Reading a minibinder's interface with FliS

The starting design is a helical minibinder of 93 residues, modelled against the flagellar secretion chaperone FliS from Panacagrimonas. Every structure and binding outcome here comes from computational prediction rather than measurement.

Target: MGAMIRMQALRQYQHSSVDCVTASASPHQLIAMLLEGALDRIAQARGAARNGDRASRLKNVASSIAILEYLNLSLDRGAGGLSERLAALYDFCLRHLAQANAADDADMLDDVADVLRPIKQAWDEMPRGPGMR

Starting design: EDEERAEADAREFLRKAHDLLSRAAEVLSRPPDDSSEAEIEALMSDLEKAYKEYRAAQAKRGGDGEADEAVERVYRQYRLLLEGALEEVRESQ

In silico complex, binder last:
């Protein structure tokens, strides 16, 4: 799956001038931005669900699904156990997002965020992150 | 070359599928009326057509017609979202 699909997904989820920034971003920065975008969309869907805003809930759930699917596609499946564990976590999140939307269940959206947040945190803390020795 | 064509076919499906979901959200942004159910049903039919076109393009490469797992997952998930939207419109009538 090519960089074009990843860039298309990123444009969909950020909706603004982020395209200029992402064109210069490193692969690590792009993954960090996609994880943050998924969390943002899930938070917006949760708020929409609590407010009865069906259109915003649907739009944000759909966007978060597309972000997670591109993250899943970007995994190097032959690279080892970490990639396989991440794929399983992304698959869990994808299944729960569809269920949460069908049930109009804001708490299930929080469950997905609770899985993704540690992944983003670990990603940010990798050797190029702010965690200096 | 075959990898580039498969990727292009997947991109086309994903672009169409996302557009269909955006249009469904627009239907939900309005109070339901006599046309709302039919509009969602038409979007569901368009999603099926887009997926069939994708599958047909894959079949031309080897005759097996197997969908990429990622494309199949998006198709299934977006179909569930549209079915939910249809149910929401029906419950509002």
């Amino acid at each position: 799956m090519g960089a074009m699909i990843r860039m298309q997904a990123l444009r969909q989820y950020q909706h603004s001038s982020v395209d200029c920034v992402t064109a210069s971003a490193s692969p690590h920065q792009l993954i960090a931005m996609l994880l943050e975008g998924a969390l943002d969309r899930i938070a917006q869907a949760r708020g929409a669900a609590r407010n009865g805003d069906r259109a915003s809930r649907l739009k944000n759930v759909a966007s978060s699904i597309a972000i997670l699917e591109y993250l899943n596609l970007s995994l190097d499946r032959g690279a080892g156990g970490l990639s396989e564990r991440l794929a399983a976590l992304y698959d869990f999140c994808l299944r729960h997002l569809a269920q949460a939307n069908a049930a109009d269940d804001a708490d299930m959206l929080d469950d997905v965020a609770d899985v993704l947040r540690p992944i983003k945190q670990a990603w940010d803390e990798m050797p190029r992150g702010p965690g200096m020795r | 070359e075959d990898e580039e064509r498969a990727e292009a076919d997947a991109r086309e499906f994903l672009r169409k599928a996302h557009d269909l979901l955006s249009r469904a959200a627009e239907v939900l942004s309005r109070p339901p009326d006599d046309s709302s159910e039919a509009e969602i049903e038409a979007l569901m039919s368009d999603l099926e057509k887009a997926y069939k076109e994708y599958r047909a393009a894959q079949a031309k490469r080897g005759g097996d017609g197997e969908a990429d797992e990622a494309v199949e997952r998006v198709y299934r998930q977006y179909r569930l979202l549209l079915e939910g939207a249809l149910e929401e419109v029906r419950e509002s009538q």

The binder lays helices 1 and 3 across a helical face of FliS. Its L21, A25, L28, Y78 and L81 cover a largely nonpolar target patch around L58, A62 and I65. On one side, binder R73 forms a salt bridge with target E69. On the other, binder E88 and S92 meet the target's arginines around R54. Each candidate is compared with the template, the best design so far. Mutations always refer to the binder.

Candidate 1. Should R11K/R73K be avoided? R11, in helix 1, rests against target M4, while R73, in helix 3, pairs with target E69 near the like-charged R77.

Result: Yes, predicted binding drops sharply, and no reliable placement emerges. Lysine keeps the charge but has less reach and hydrogen-bonding capacity, which may matter at either position. The template stands.

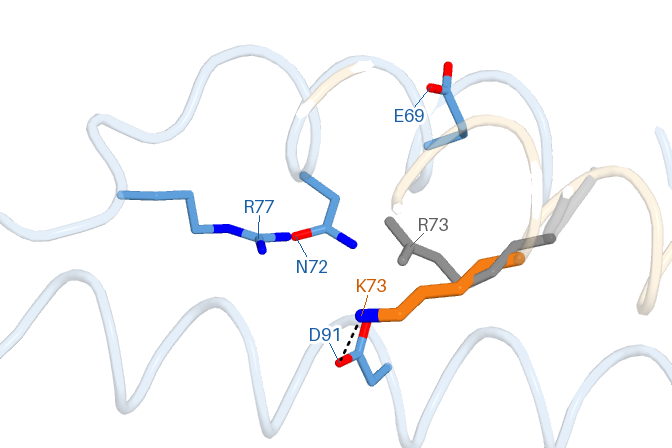
R73K beside target E69, N72, R77 and D91, with the old side chain gray, the new one orange and target residues blue. Throughout, dashed lines are the polar contacts of just the one model drawn; a bond that most other predictions lack is treated as absent in the text.

Candidate 2. A basic question: what does L14F/E88R do to affinity? L14, in helix 1, has no lasting target contact; E88, in helix 3, forms salt bridges with target R54 and R57.

Result: It greatly reduces predicted affinity, leaving the docking uncertain. An arginine facing arginines plausibly turns attraction into repulsion, though L14F may also contribute. Neither is kept.

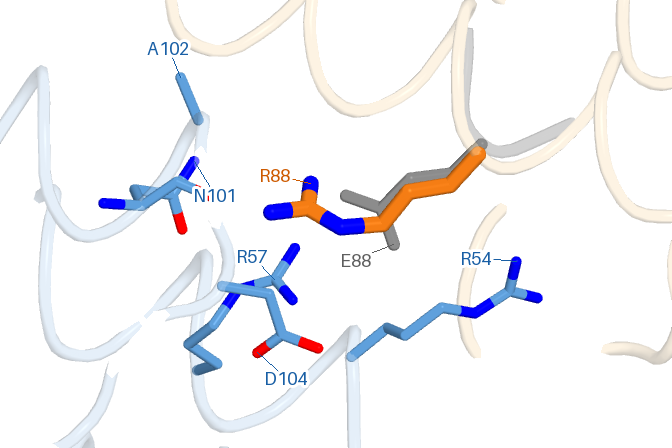
E88R overlaid on the template's pose, with target R54, R57 and N101.

Candidate 3. Can E7K be regarded as beneficial? E7, early in helix 1, lies against target I5.

Result: Yes, the prediction improves. K7 holds no stable contact, but the binder shifts, bringing its H18 against target A62 and S63 and its Q77 against target L94. The benefit may come from this repositioning. E7K enters the template.

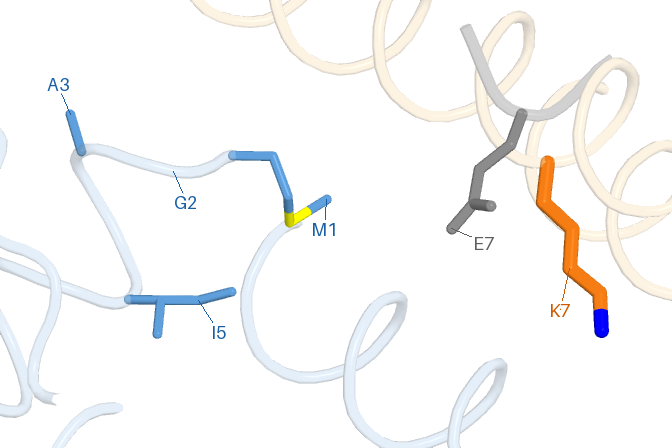
E7K with target M1, G2, A3 and I5.

Candidate 4. Should R15Y be avoided? R15, in helix 1, makes no consistent contact with FliS.

Result: Yes, predicted binding falls steeply, with no dependable pose. The contacts do not explain why, and R15 stays.

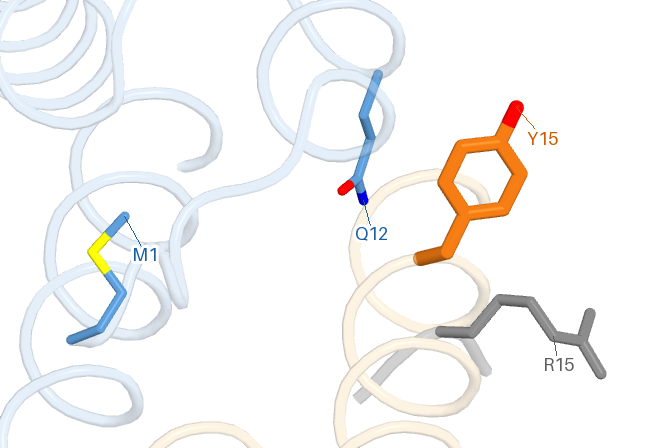
R15Y with target M1 and Q12.

Candidate 5. What does A24L do to affinity? A24, in helix 1, just grazes target L58.

Result: It lowers predicted affinity severely, and the binder finds no clear position. Binder L21, L28 and L81 already surround target L58, so there may be no room for another leucine. A24 stays.

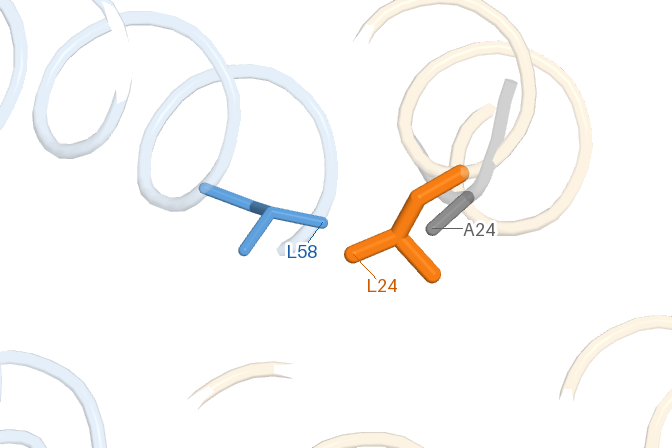
A24L overlaid on the template's pose, beside target L58.

Candidate 6. Can A70P be considered helpful? A70, in helix 3, sits against target L73.

Result: No, it is predicted to be detrimental. P70 keeps that contact, so the cost may lie in the backbone, where proline lacks the amide hydrogen that helices use. A70 stays.

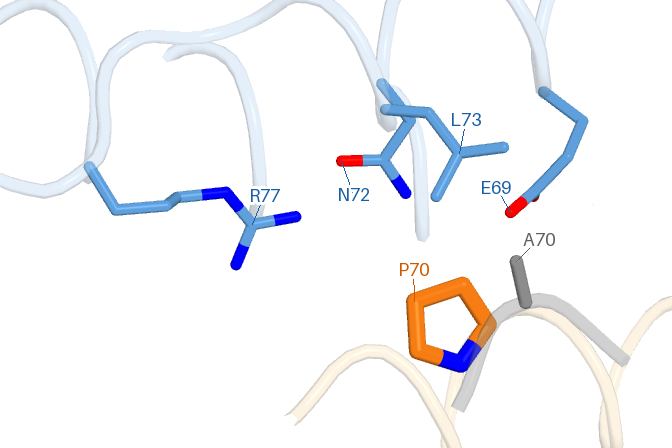
A70P with target E69, N72, L73 and R77.

Candidate 7. Should Q77I be avoided? Q77, in helix 3, touches target L94 and A98 and hydrogen-bonds to the L94 backbone.

Result: No, it boosts predicted binding. I77 retains only the packing against L94. Binder A25 also leaves target A55, while binder R73 loses its packing on target E69 but escapes the like charge of target R77. A nonpolar side chain may suit this spot well enough to offset the lost hydrogen bond. Q77I joins the template.

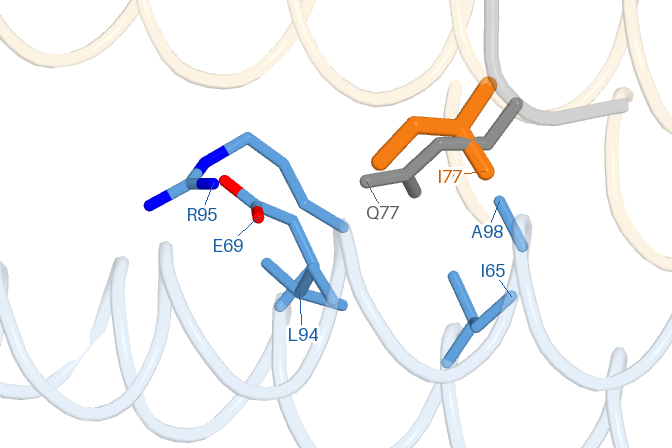
Q77I with target I65, E69, L94, R95 and A98.

Candidate 8. What does L14F/A25G do to affinity? In helix 1, L14 now touches target E69, and A25 touches target K59.

Result: It sharply reduces predicted affinity, and the pose becomes unreliable. Glycine may loosen the helix, or phenylalanine may crowd the interface. L14F has appeared in both this setback and an earlier one, but never alone. The template stands.

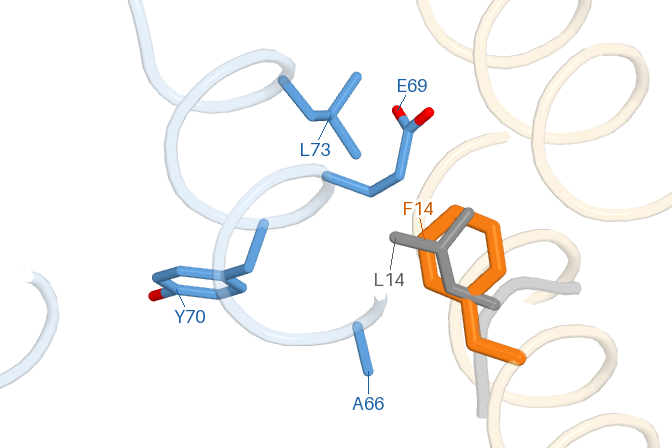
L14F with target A66, E69, Y70 and L73.

Candidate 9. Can I77W be regarded as beneficial? I77 meets the target only at L94.

Result: Yes, the predicted benefit is large. W77 spreads across target I65, E69, L94, R95 and A98, and hydrogen-bonds to E69. As the binder shifts, A25 and R73 regain their lost packing and L81 reaches target I65, while binder R11, L14 and H18 give up contacts. Tryptophan probably succeeds by combining a broad nonpolar face with a hydrogen-bond donor. It enters the template.

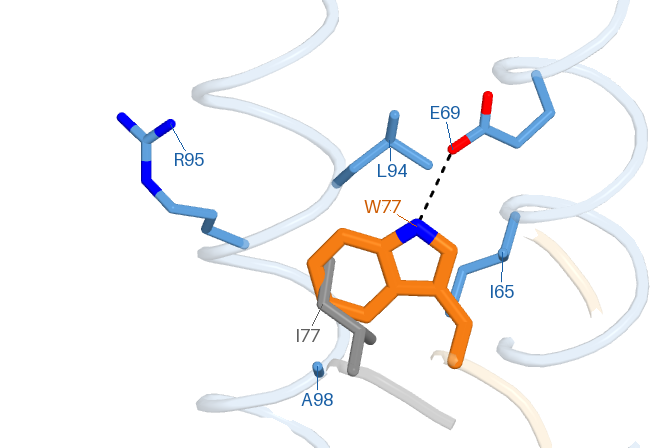
I77W with target I65, E69, L94, R95 and A98.

Candidate 10. Should R73K on its own be avoided? Binder R73 now packs against target E69 and forms salt bridges with both E69 and D91.

Result: Yes, predicted binding drops a long way. K73 holds E69, loses D91 and sits near the positive target R77. Arginine's broad charged tip apparently spans the two acids as lysine cannot. This might also account for candidate 1, although that had a different template. R73 stays.

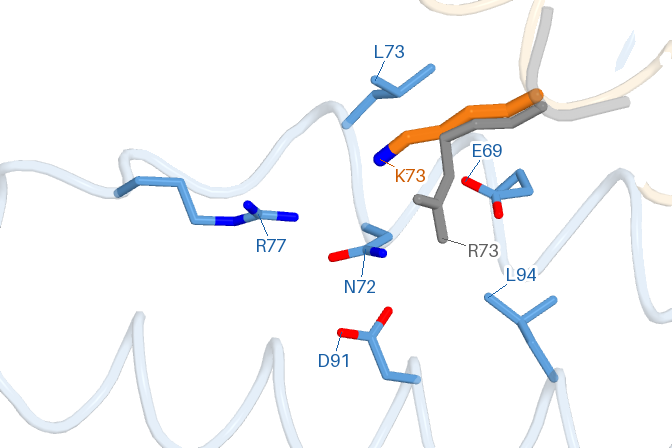
R73K with target E69, N72, L73, R77, D91 and L94.

Candidate 11. What does L81I do to affinity? L81, in helix 3, nestles among target L58, V61, A62, I65 and N101.

Result: It cuts predicted affinity heavily, leaving no trustworthy pose. Isoleucine is the same size but branches nearer the backbone, suggesting that this pocket selects for shape. L81 stays.

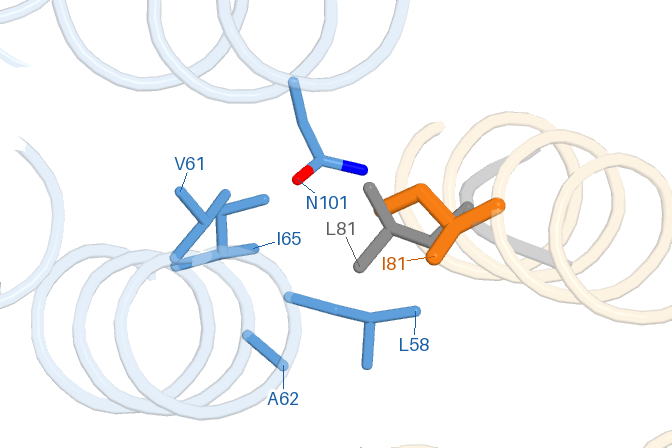
L81I with target L58, V61, A62, I65 and N101.

Candidate 12. Can R11L be considered helpful? Binder R11 now lies against target Q8.

Result: No, it is inconsequential in the prediction. L11 touches target A9 and Q12 instead, apparently an even trade at the edge of the interface. R11 stays.

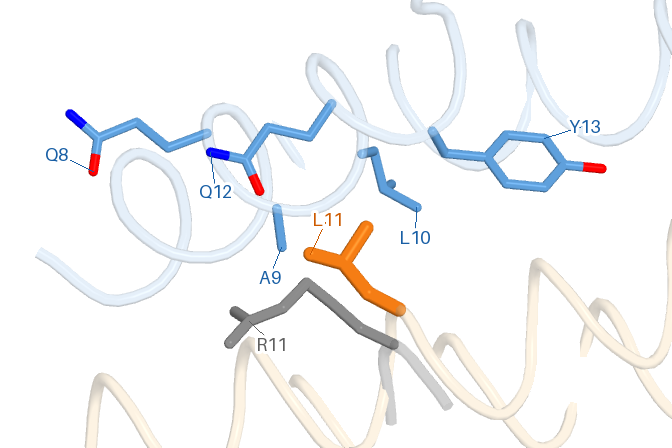
R11L with target Q8, A9, L10, Q12 and Y13.

Candidate 13. Should E3D be avoided? E3, at the start of helix 1, brushes target I5.

Result: Not necessarily; it is predicted to be neutral. The shorter D3 keeps the charge and loses a contact that probably contributed little. The template stands.

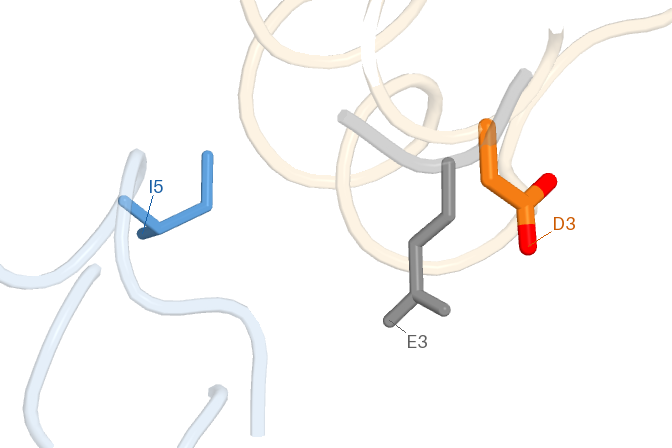
E3D beside target I5.

Candidate 14. What does L14M do to affinity? Binder L14 now rests against target Y13.

Result: It leaves predicted affinity about the same. M14 has no persistent partner, so the Y13 contact seems dispensable. L14 stays.

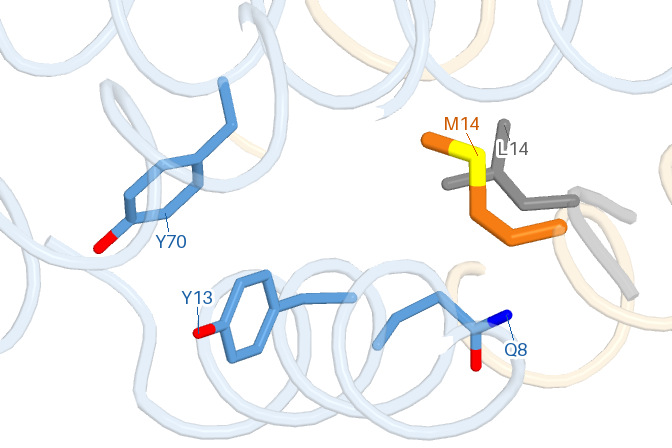
L14M with target Q8, Y13 and Y70.

Candidate 15. Can A85G be regarded as beneficial? A85, in helix 3, has no regular target contact.

Result: No, it is highly detrimental in the prediction, and the docking is uncertain. Contacts offer no explanation, but glycine may weaken the helix between binder L81 and E88. A85 stays.

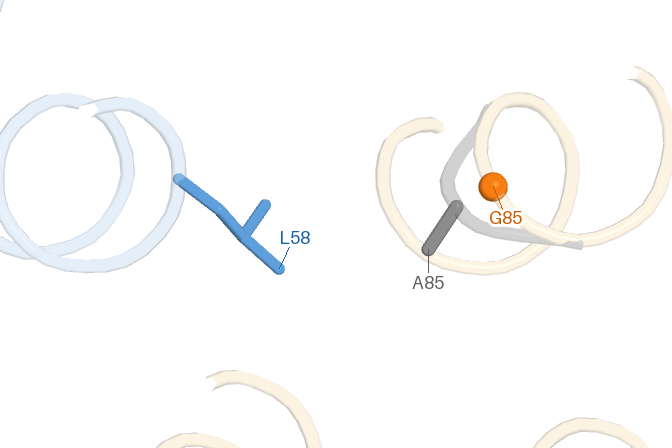
A85G overlaid on the template's pose, with target L58.

Candidate 16. Should H18V be avoided? H18, in helix 1, only skims target Y13 and S63.

Result: Not necessarily; predicted binding hardly changes. V18 has no lasting contact, and a shift brings binder Y78 against target I65. These changes may be minor or may cancel. H18 stays.

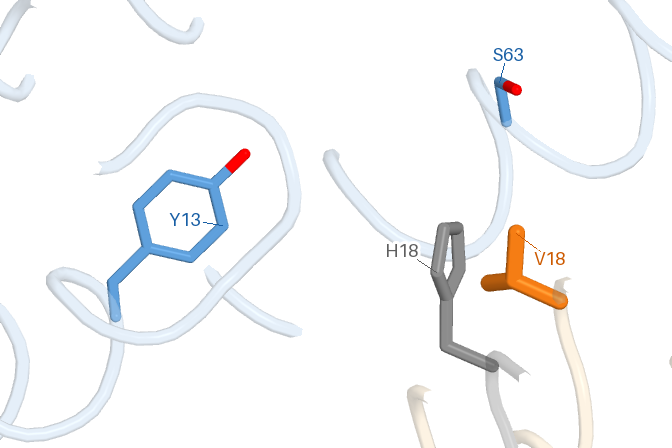
H18V with target Y13 and S63.

Candidate 17. What does E88S/S92Q do to affinity? Late in helix 3, E88 pairs with target R57, and S92 hydrogen-bonds to target R54.

Result: It greatly reduces predicted affinity, with no convincing placement. Losing the negative charge is a plausible cause, consistent with candidate 2, but the longer Q92 could share the blame. Neither is kept.

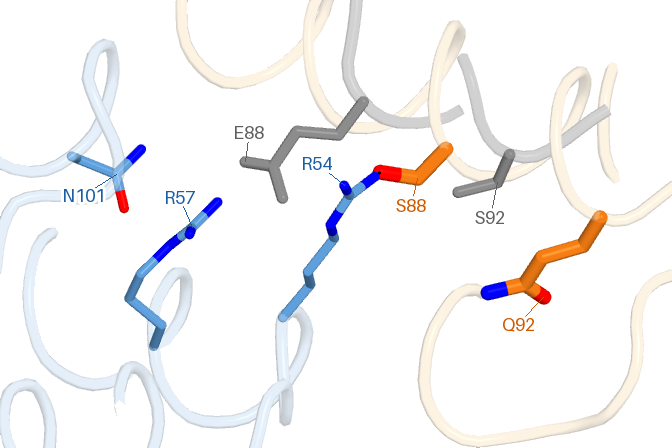
E88S/S92Q with target R54, R57 and N101.

Candidate 18. Can S22N/E66M be considered helpful? S22, in helix 1, lightly touches target K59, and E66, in helix 3, does the same with target L73.

Result: Yes, the pair is predicted to be beneficial. N22 still only grazes K59, while M66 packs against target L73 and R77. Methionine's flexible nonpolar chain is the likelier contributor, though neither mutation is tested alone. Both enter the template.

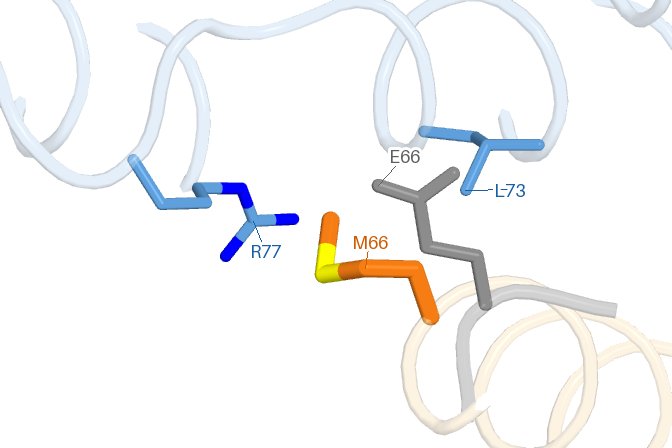
E66M with target L73 and R77.

Candidate 19. Should S29A be avoided? S29, in helix 1, makes glancing contact with target A55.

Result: Not necessarily; the prediction is about level. The binder shifts, but A29 makes the same faint contact, suggesting that the hydroxyl matters little. The template stands.

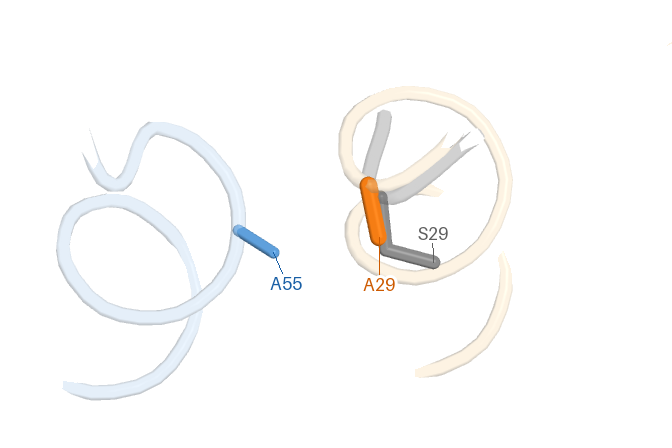
S29A beside target A55.

The best design is candidate 18, carrying E7K/S22N/E66M/Q77W relative to the start. It is predicted to bind far better than the starting design, and its interface is modelled with confidence.

Final design: EDEERAKADAREFLRKAHDLLNRAAEVLSRPPDDSSEAEIEALMSDLEKAYKEYRAAQAKRGGDGMADEAVERVYRWYRLLLEGALEEVRESQ

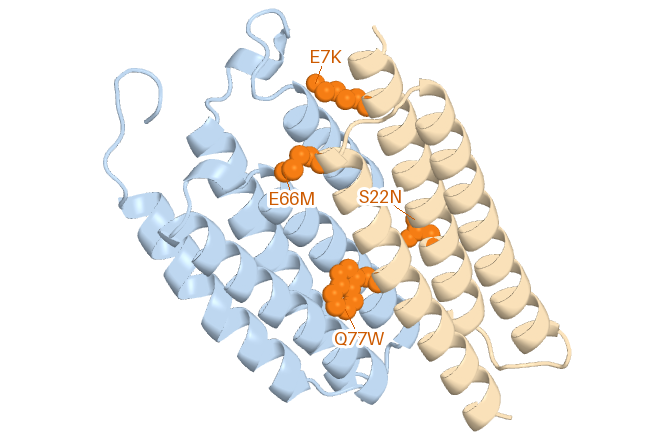
The final complex, with the target pale blue, the binder pale orange and side chains that differ from the start as orange spheres.

The predictions favor a closely fitted nonpolar center. Binder L21, A25, L28 and Y78 cover the target around L58 and A62, with leucine preferred over isoleucine at binder position 81. Position 77 does best with tryptophan, which reaches from target I65 to L94 and hydrogen-bonds to E69. Binder M66 and A70 extend the packing to target L73.

On the flanks, the predictions favor arginine at binder position 73 to span target E69 and D91. They also support keeping binder E88 and S92 opposite target R54 and R57, although those positions change only in paired mutations. Binder positions 3, 11, 14, 18 and 29 tolerate E3D, R11L, L14M, H18V and S29A, respectively. The changes to avoid, by these predictions, are lysine at 73, extra bulk at 24, tyrosine at 15, and residues that tend to disrupt helix 3, such as proline at 70 or glycine at 85.